Q: The target is a DUF4258 domain-containing protein from Chloroflexota.

Target sequence: MPYRVSNHAREEAQRRGIPMELIQQVMASPGQIVAAHRGRNAYQSKVEIDGALYLVRIIVELGDPTSIITVYRTSKIEKYWSSDE

Starting antibody Fv: VH: QVQLKQSGAELMKPGASVKISCKATGYTFTYYYYEWVKQRPGHGLEWIGEIFPAFNIINYNEKFKGKATLTADTSSNTAYMQLSSLTSEDSAVYYCARDSSKDDEEDDDDRIAFWGQGTSVTVSS VL: DIQLTQSPASLSASVGETVTITCRASGNIENFFAWYQQKQGKSPQLLVYNTDDLEDGVPSRFSGSGSGTQYSLKINSLQPEDFGNYYCQHQAEVPLTFGGGTKLELK

A model of the two together, with the target as the first chain:
């Protein structure tokens, strides 16, 4: 799926320890796609980083092209992971 | 650290247009939605729309399409709202607000925590 | 559009009492829900986001709860600074609508 990421969003991902390769993997094959605020979508996957399990969440605004709004990782997996999957 | 400073009160004539500014300070104009909210006395809070400056993504409440025009200038870290064809129904306090992350890699970043001081617009008869 | 019905519209209470303000949505908002306090002449201040997450600096006597279409803000042991207006808001879809507000007054 085509999407855009600005230089600033890349810098924020780097600051948060999320390399662009991981973003590409999650966008290509998300573990789940769930609802987020404002009718956005969260593309999310469980990922092991330095021996610990995290949920990587990529918040997108659907459009032409789809835009990545923010990216973060969280250990609060149960808060965001949908049990309906 | 994040502050939104809005332009001052406006006294306007019917049929005129007004442009309200919302200047962001404290490092971050970057990858956030800037929200605009109307508050008339006795009418509560009403969402006008939002702008994401990096990609010029603009979402309007249909009620305000044609009334409000949202823009942003990333070189001055300022969001703008223009109100056109003013009537007495446009007399209100207008707020800008920003969603914000905590600087915490584990929290949901999408909350509307930072509000400007408001801009009073009064449309005379 | 999702509409929010906030109740009560006004509430009188004494310092030290516990009060609850409720908000009912016309559609499922999947916990994308916030509460704001507004003092006269001031900007709204975020109290609670994502239904039950407390904004930094908000006293622990405030708590949010709810799911689906029913949401509540509870204030334990009211303090003098808690009197003012309260608004609920959903953020599930555009437009982001607010409840009609609750004026909390000292009895």
């Amino acid at each position: 799926m085509p999407y855009r990421v600005s230089n600033h969003a890349r810098e924020e991902a780097q600051r948060r320890g999320i390399p662009m390769e991981l973003i590409q993997q999650v966008m290509a094959s998300p573990g789940q796609i769930v609802a987020a605020h404002r009718g956005r979508n969260a593309y999310q996957s469980k990922v092991e980083i330095d021996g610990a399990l995290y949920l990587v969440r990529i918040i997108v605004e659907l459009g032409d092209p789809t835009s990545i709004i923010t990216v973060y990782r969280t250990s609060k997996i149960e808060k965001y992971w949908s049990s309906d999957e | 650290q994040v502050q939104l400073k809005q332009s001052g009160a406006e006294l306007m004539k019917p049929g005129a247009s007004v442009k309200i500014s919302c200047k962001a300070t404290g490092y971050t104009f970057t990858y956030y939605y800037y929200e605009w909210v109307k508050q008339r006395p006795g009418h509560g809070l009403e969402w006008i729309g939002e702008i994401f400056p990096a990609f010029n993504i603009i979402n309007y409440n249909e009620k305000f399409k044609g009334k409000a025009t949202l823009t942003a200038d990333t070189s001055s870290n300022t969001a703008y709202m223009q109100l056109s064809s003013l009537t007495s129904e446009d007399s209100a306090v207008y707020y800008c607000a920003r969603d914000s992350s905590k600087d915490d890699e584990e929290d949901d970043d999408d909350r509307i925590a930072f509000w400007g001081q408001g801009t009073s617009v009064t449309v005379s008869s | 559009d999702i509409q929010l019905t906030q109740s009560p519209a006004s509430l009188s209470a004494s310092v030290g009492e516990t009060v609850t303000i409720t908000c009912r949505a016309s559609g499922n908002i999947e916990n994308f829900f916030a509460w704001y306090q507004q003092k006269q002449g001031k900007s709204p201040q975020l109290l609670v986001y994502n239904t039950d997450d407390l904004e930094d600096g908000v006293p622990s006597r405030f708590s949010g709860s709810g799911s689906g279409t029913q949401y509540s803000l509870k204030i334990n042991s009211l303090q003098p600074e808690d009197f003012g207006n309260y608004y609920c808001q959903h953020q599930a879809e555009v437009p982001l609508t607010f409840g009609g507000g609750t004026k909390l007054e000292l009895k």

A: The structures and effects described here are computed predictions, plausible but never measured.

Q: Numbering each chain sequentially, is there any binding benefit from Y to M at heavy position 33?

A: No predicted benefit, and no harm. Heavy Y33, in CDR-H1, rests against target R40 and hydrogen-bonds to target E61, while methionine only grazes target R38 and R40. Small gains and losses elsewhere may even things out. Tyrosine stays.

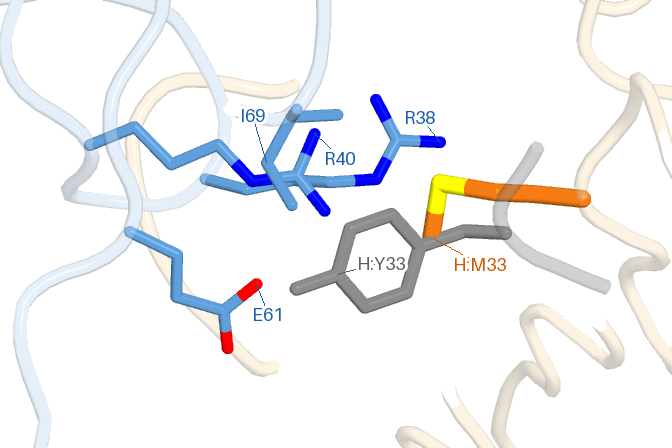
Y to M at heavy position 33 beside target R38, R40, E61 and I69, with the old side chain gray, the new one orange and target residues blue. In every panel, a dashed line is a polar contact in that particular model; the text goes by what most predictions agree on, which may be fewer bonds.

Q: How does Y to N at that position look for binding?

A: Unremarkable, with predicted binding about unchanged. Asparagine makes no lasting contact, the binder shifts, and heavy Y31 and F52 come away from target H8 and I69. The contacts don't explain why this costs so little. The swap is set aside.

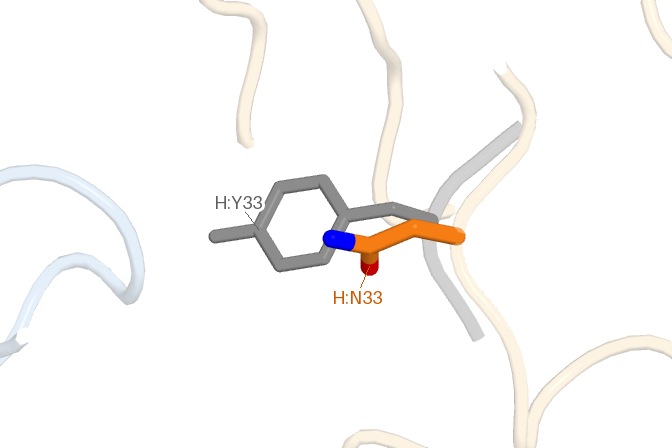
Y to N at heavy position 33, with the old binder laid onto the new pose and no target residue close enough to draw.

Q: Is the mutant with E to D at heavy position 106 worth synthesizing for tighter binding?

A: Likely yes, as predicted binding improves. In CDR-H3, glutamate only brushes target R73, T74 and K76, whereas aspartate settles against K76 in a salt bridge. Heavy D107 also gains a salt bridge to target R16 and lies against target Y72. The shorter side chain may position the charge better. This becomes the working design.

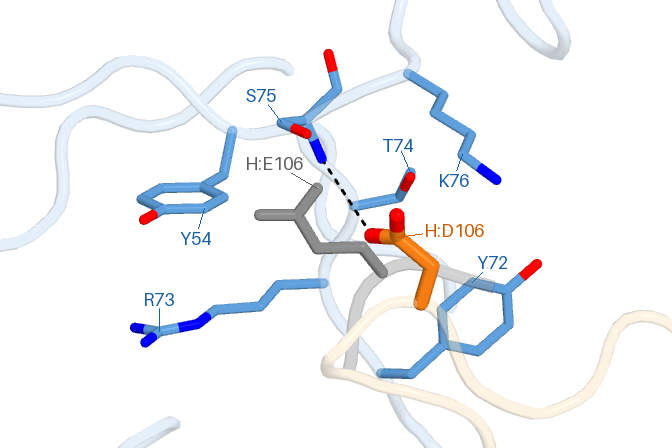
E to D at heavy position 106, near target Y72, R73, T74 and K76.

Q: Does D to F at heavy position 99 make a weaker binder?

A: Yes, it is predicted to be weaker. Heavy D99, at the base of CDR-H3, forms a salt bridge with target R38. With phenylalanine there is no reliable pose, perhaps because a bulky neutral ring cannot balance the arginine's charge. Aspartate stays.

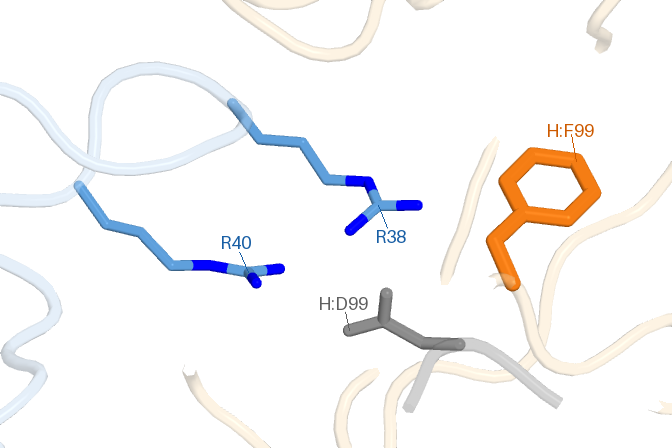
D to F at heavy position 99, laid onto the earlier design's pose near target R38 and R40.

Q: Where does E to K at heavy position 35 land relative to the working design?

A: Below it in predicted binding, so it is dropped. Heavy E35 also pairs with target R38, and lysine would put a positive charge where that arginine sits among the binder's acids. Repulsion is a likely cause, though the mutant's placement is too uncertain to tell.

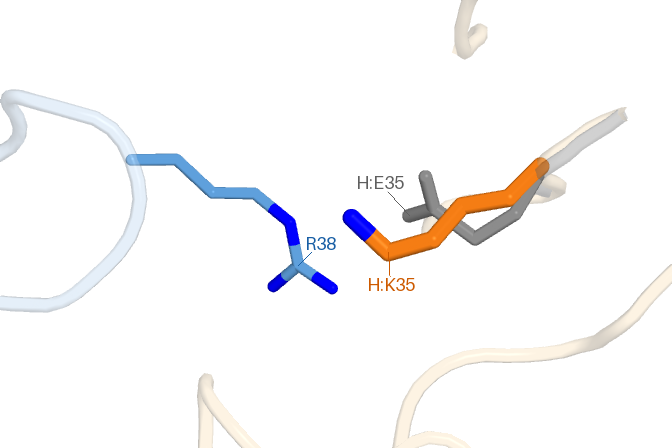
E to K at heavy position 35, laid onto the earlier design's pose near target R38.

Q: Any binding benefit from I to K at heavy position 57?

A: None; it is a predicted liability. Heavy I57, in CDR-H2, nestles against target E61. Lysine could in principle pair with that acid, but no dependable pose emerges. Isoleucine's compact shape may matter more than a matching charge, and it stays.

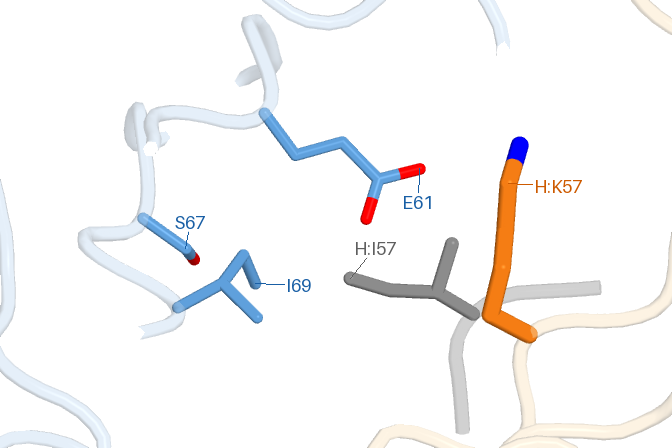
I to K at heavy position 57, near target E61, S67 and I69.

Q: How does D to K at heavy position 109 look?

A: Promising: predicted binding improves. Heavy D109 has a salt bridge to target K79 and a hydrogen bond to target Y80, while lysine holds on to nothing. Heavy E50 also ends up near the like-charged target E61, so the contacts don't account for the gain. One guess is less repulsion within the very acidic CDR-H3. The working design now carries D106 and K109 in its heavy chain.

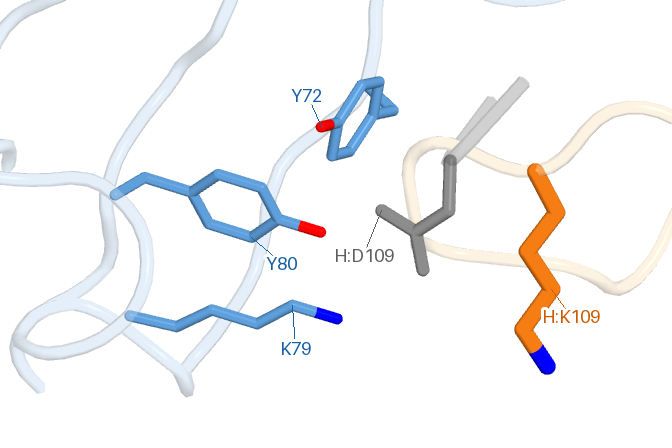
D to K at heavy position 109, near target Y72, K79 and Y80.

Q: Is F to P at heavy position 55 worth making?

A: No, it is expected to bind far worse. Heavy F55, in CDR-H2, spreads across target R4, V5, S6 and S67. Proline reaches only R4, and heavy Y33 loses touch with target I69. The patch probably needs a broad side chain, and proline may also distort the loop. Phenylalanine stays.

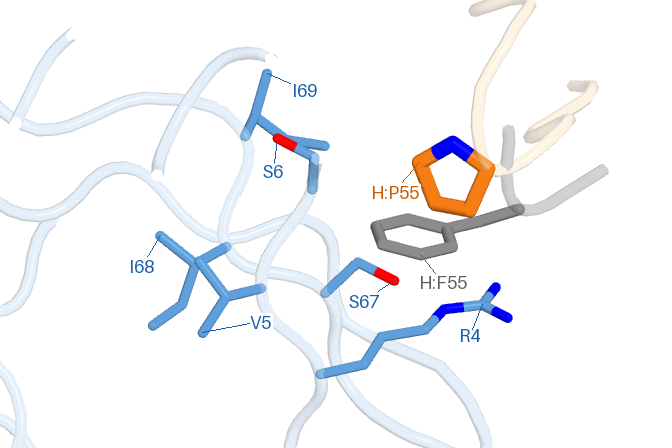
F to P at heavy position 55, near target R4, V5, S6 and S67.

Q: Would D to F at heavy position 107 weaken binding?

A: Yes, greatly, in the prediction. Heavy D107 now forms salt bridges with target K76 and K79 and a hydrogen bond with target Y80. Phenylalanine replaces none of these, and the bridge from heavy D99 to target R38 goes too. The lysines seem to call for an acid, so aspartate is retained.

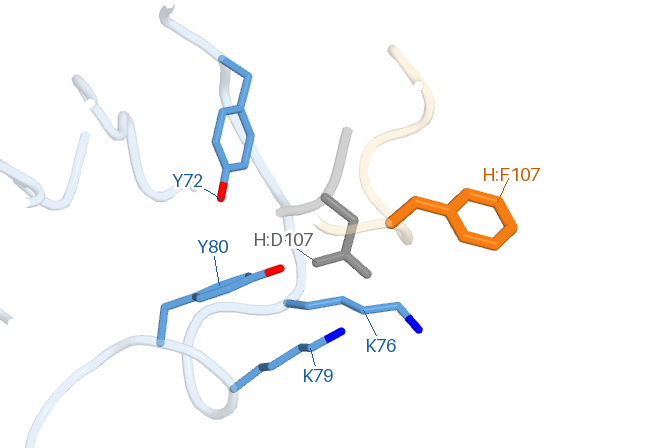
D to F at heavy position 107, near target K76, K79 and Y80.

Q: Where does A to E at heavy position 54 land?

A: Far above the working design in predicted binding. Alanine, in CDR-H2, has no steady contact. Glutamate reaches target S6 and N7 and hydrogen-bonds to the N7 backbone, while heavy D107 closes in on target K76. N7 begins a helix, where exposed backbone NH groups suit a negative charge, which may explain the gain. Heavy E54 joins the working design.

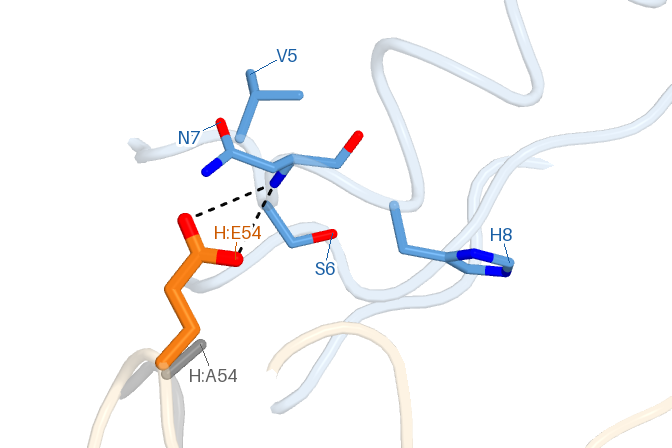
A to E at heavy position 54, near target V5, S6, N7 and H8.

Q: Any binding benefit from D to Y at heavy position 108?

A: Neither benefit nor harm is predicted. Heavy D108 has a salt bridge to target R57, a hydrogen bond to target H37, and packing and backbone hydrogen bonds with target Y72 and Y80. Tyrosine instead lies against target H37, T70 and Y72 and hydrogen-bonds to target R40. It looks like an even trade, and aspartate stays.

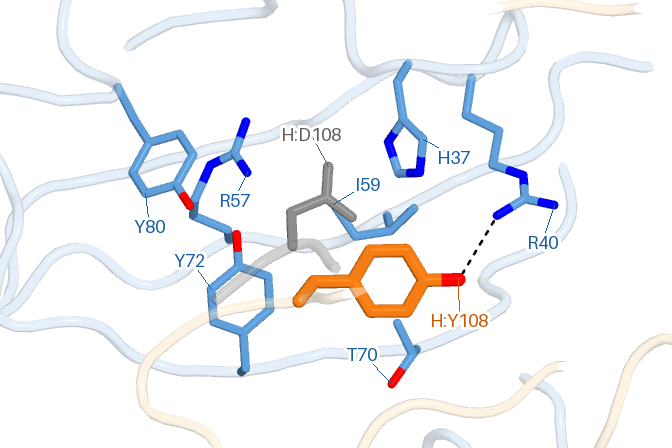
D to Y at heavy position 108, near target H37, R40, R57, T70, Y72 and Y80.

Q: How does Y to R at heavy position 31 look for binding?

A: Poor; predicted binding deteriorates. Heavy Y31, in CDR-H1, covers target helix residues N7, H8 and E11 and hydrogen-bonds to E11. Arginine keeps H8 and forms a salt bridge with E11, but loses N7. The charge pair apparently cannot make up for the ring's fit, so the swap is dropped.

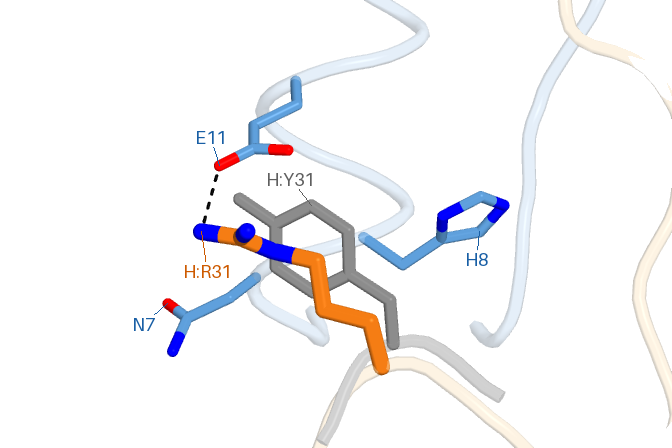
Y to R at heavy position 31, near target N7, H8 and E11.

Q: Is F to I at light position 32 worth synthesizing?

A: Probably not; computed binding barely changes. Either residue leans on target H37 from CDR-L1, suggesting that an aromatic ring is optional here. Some packing is gained elsewhere, but heavy D110 loses its salt bridge to target R38. Phenylalanine stays.

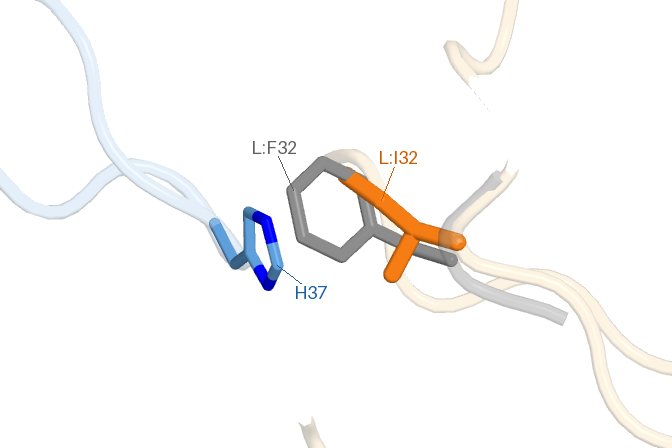
F to I at light position 32, beside target H37.

Q: Does Y to I at heavy position 31 make a weaker binder?

A: Yes, far weaker by prediction. Isoleucine gives up the tyrosine's hold on target N7, H8 and E11, although heavy Y32 picks up H8. Taken with the milder loss from arginine, this suggests the site needs reach and a polar tip, best supplied by the tyrosine, which stays.

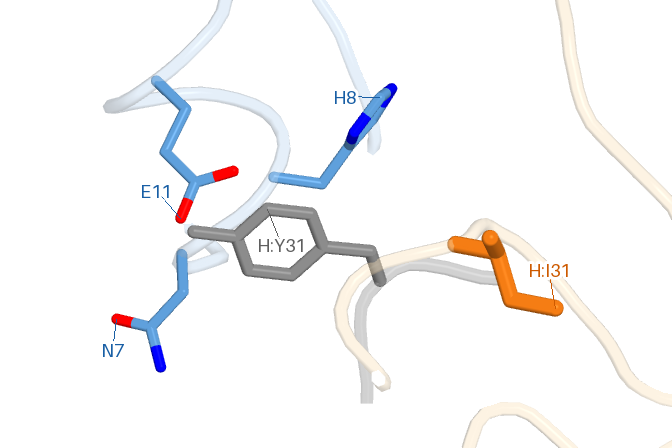
Y to I at heavy position 31, near target N7, H8 and E11.

Q: Where does E to F at heavy position 105 land?

A: On par with the working design in predicted binding. Heavy E105 has only a hydrogen bond involving backbone with target R16, and phenylalanine makes no stable contact. This spot in CDR-H3 seems to contribute little. The swap is not carried forward.

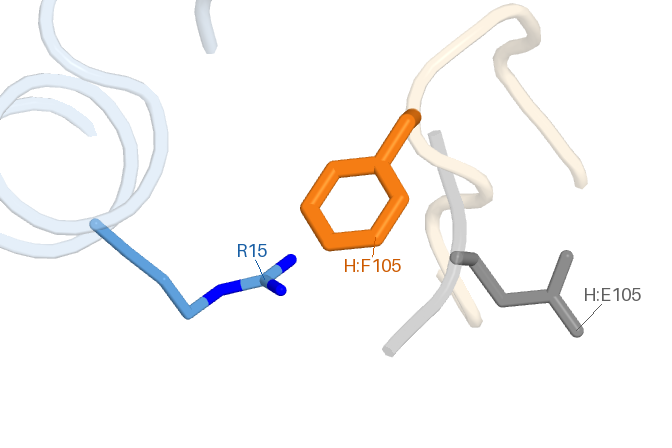
E to F at heavy position 105, with the old binder laid onto the new pose near target R15.

Q: Any binding benefit from I to W at heavy position 57?

A: None; it is a large predicted liability. Tryptophan still touches target E61, but heavy Y33 loses target I69 and heavy F52 loses target S6, and new light-chain contacts fail to compensate. The big ring may push its neighbors off the surface. As with lysine, a larger residue seems to fit badly, so isoleucine remains.

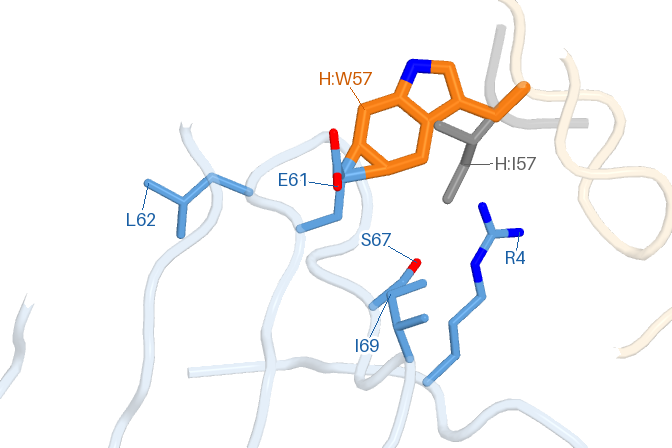
I to W at heavy position 57, near target R4, E61, S67 and I69.

Q: How does Y to R at heavy position 33 look?

A: Very poor; predicted binding falls sharply. The tyrosine's contacts with target R40, I69 and E61 vanish as the binder shifts, leaving arginine against target R15 and near R16, both positive like itself. Heavy D99 also loses target R38. Since neutral methionine and asparagine are tolerated in the starting design, added positive charge is the likely culprit. Tyrosine stays.

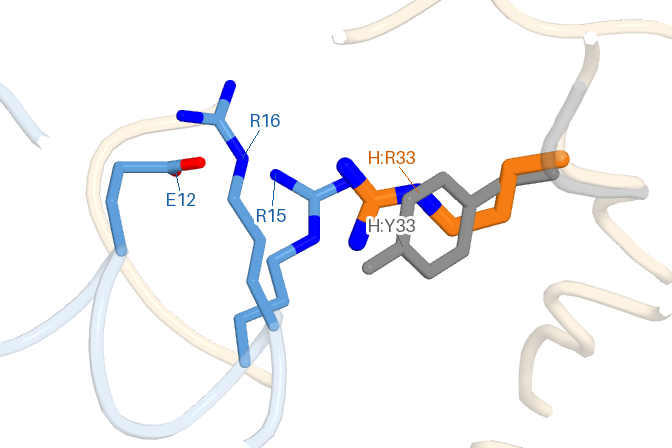
Y to R at heavy position 33, with the old binder laid onto the new pose near target E12, R15 and R16.

Q: Which design comes out best overall?

A: The one with E to D at position 106, D to K at position 109 and A to E at position 54, all in the heavy chain. It is predicted to bind far better than the start, with a confidently modelled interface, although heavy D106 no longer shows its contact with target K76.

Final sequence: VH: QVQLKQSGAELMKPGASVKISCKATGYTFTYYYYEWVKQRPGHGLEWIGEIFPEFNIINYNEKFKGKATLTADTSSNTAYMQLSSLTSEDSAVYYCARDSSKDDEDDDKDRIAFWGQGTSVTVSS VL: DIQLTQSPASLSASVGETVTITCRASGNIENFFAWYQQKQGKSPQLLVYNTDDLEDGVPSRFSGSGSGTQYSLKINSLQPEDFGNYYCQHQAEVPLTFGGGTKLELK

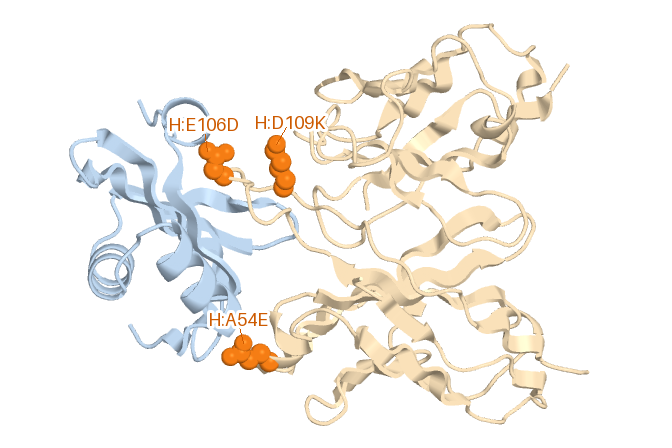
The final complex, with the target pale blue, the binder pale orange and side chains that differ from the start as orange spheres.

Q: What does this target want from a binder?

A: The predictions favor acids facing its basic residues: heavy E35 and D99 at target R38, which heavy E50 and D110 also engage, and heavy D107 at target K76 and K79. Around target R4 to E11, they favor a broad ring at heavy 55, glutamate at heavy 54 to meet the N7 backbone, and tyrosine at heavy 31. Beside target E61, compact isoleucine suits heavy 57.

Heavy 105, heavy 108 and light 32 tolerate the swaps tried, and heavy 33 accepts neutral replacements. More acid is not always favored, since lysine beats aspartate at heavy 109. The predictions argue against positive charge at heavy 33 or 35, larger residues at heavy 57, losing the rings at heavy 31 or 55, and trading the acids at heavy 99 or 107 for hydrophobic rings.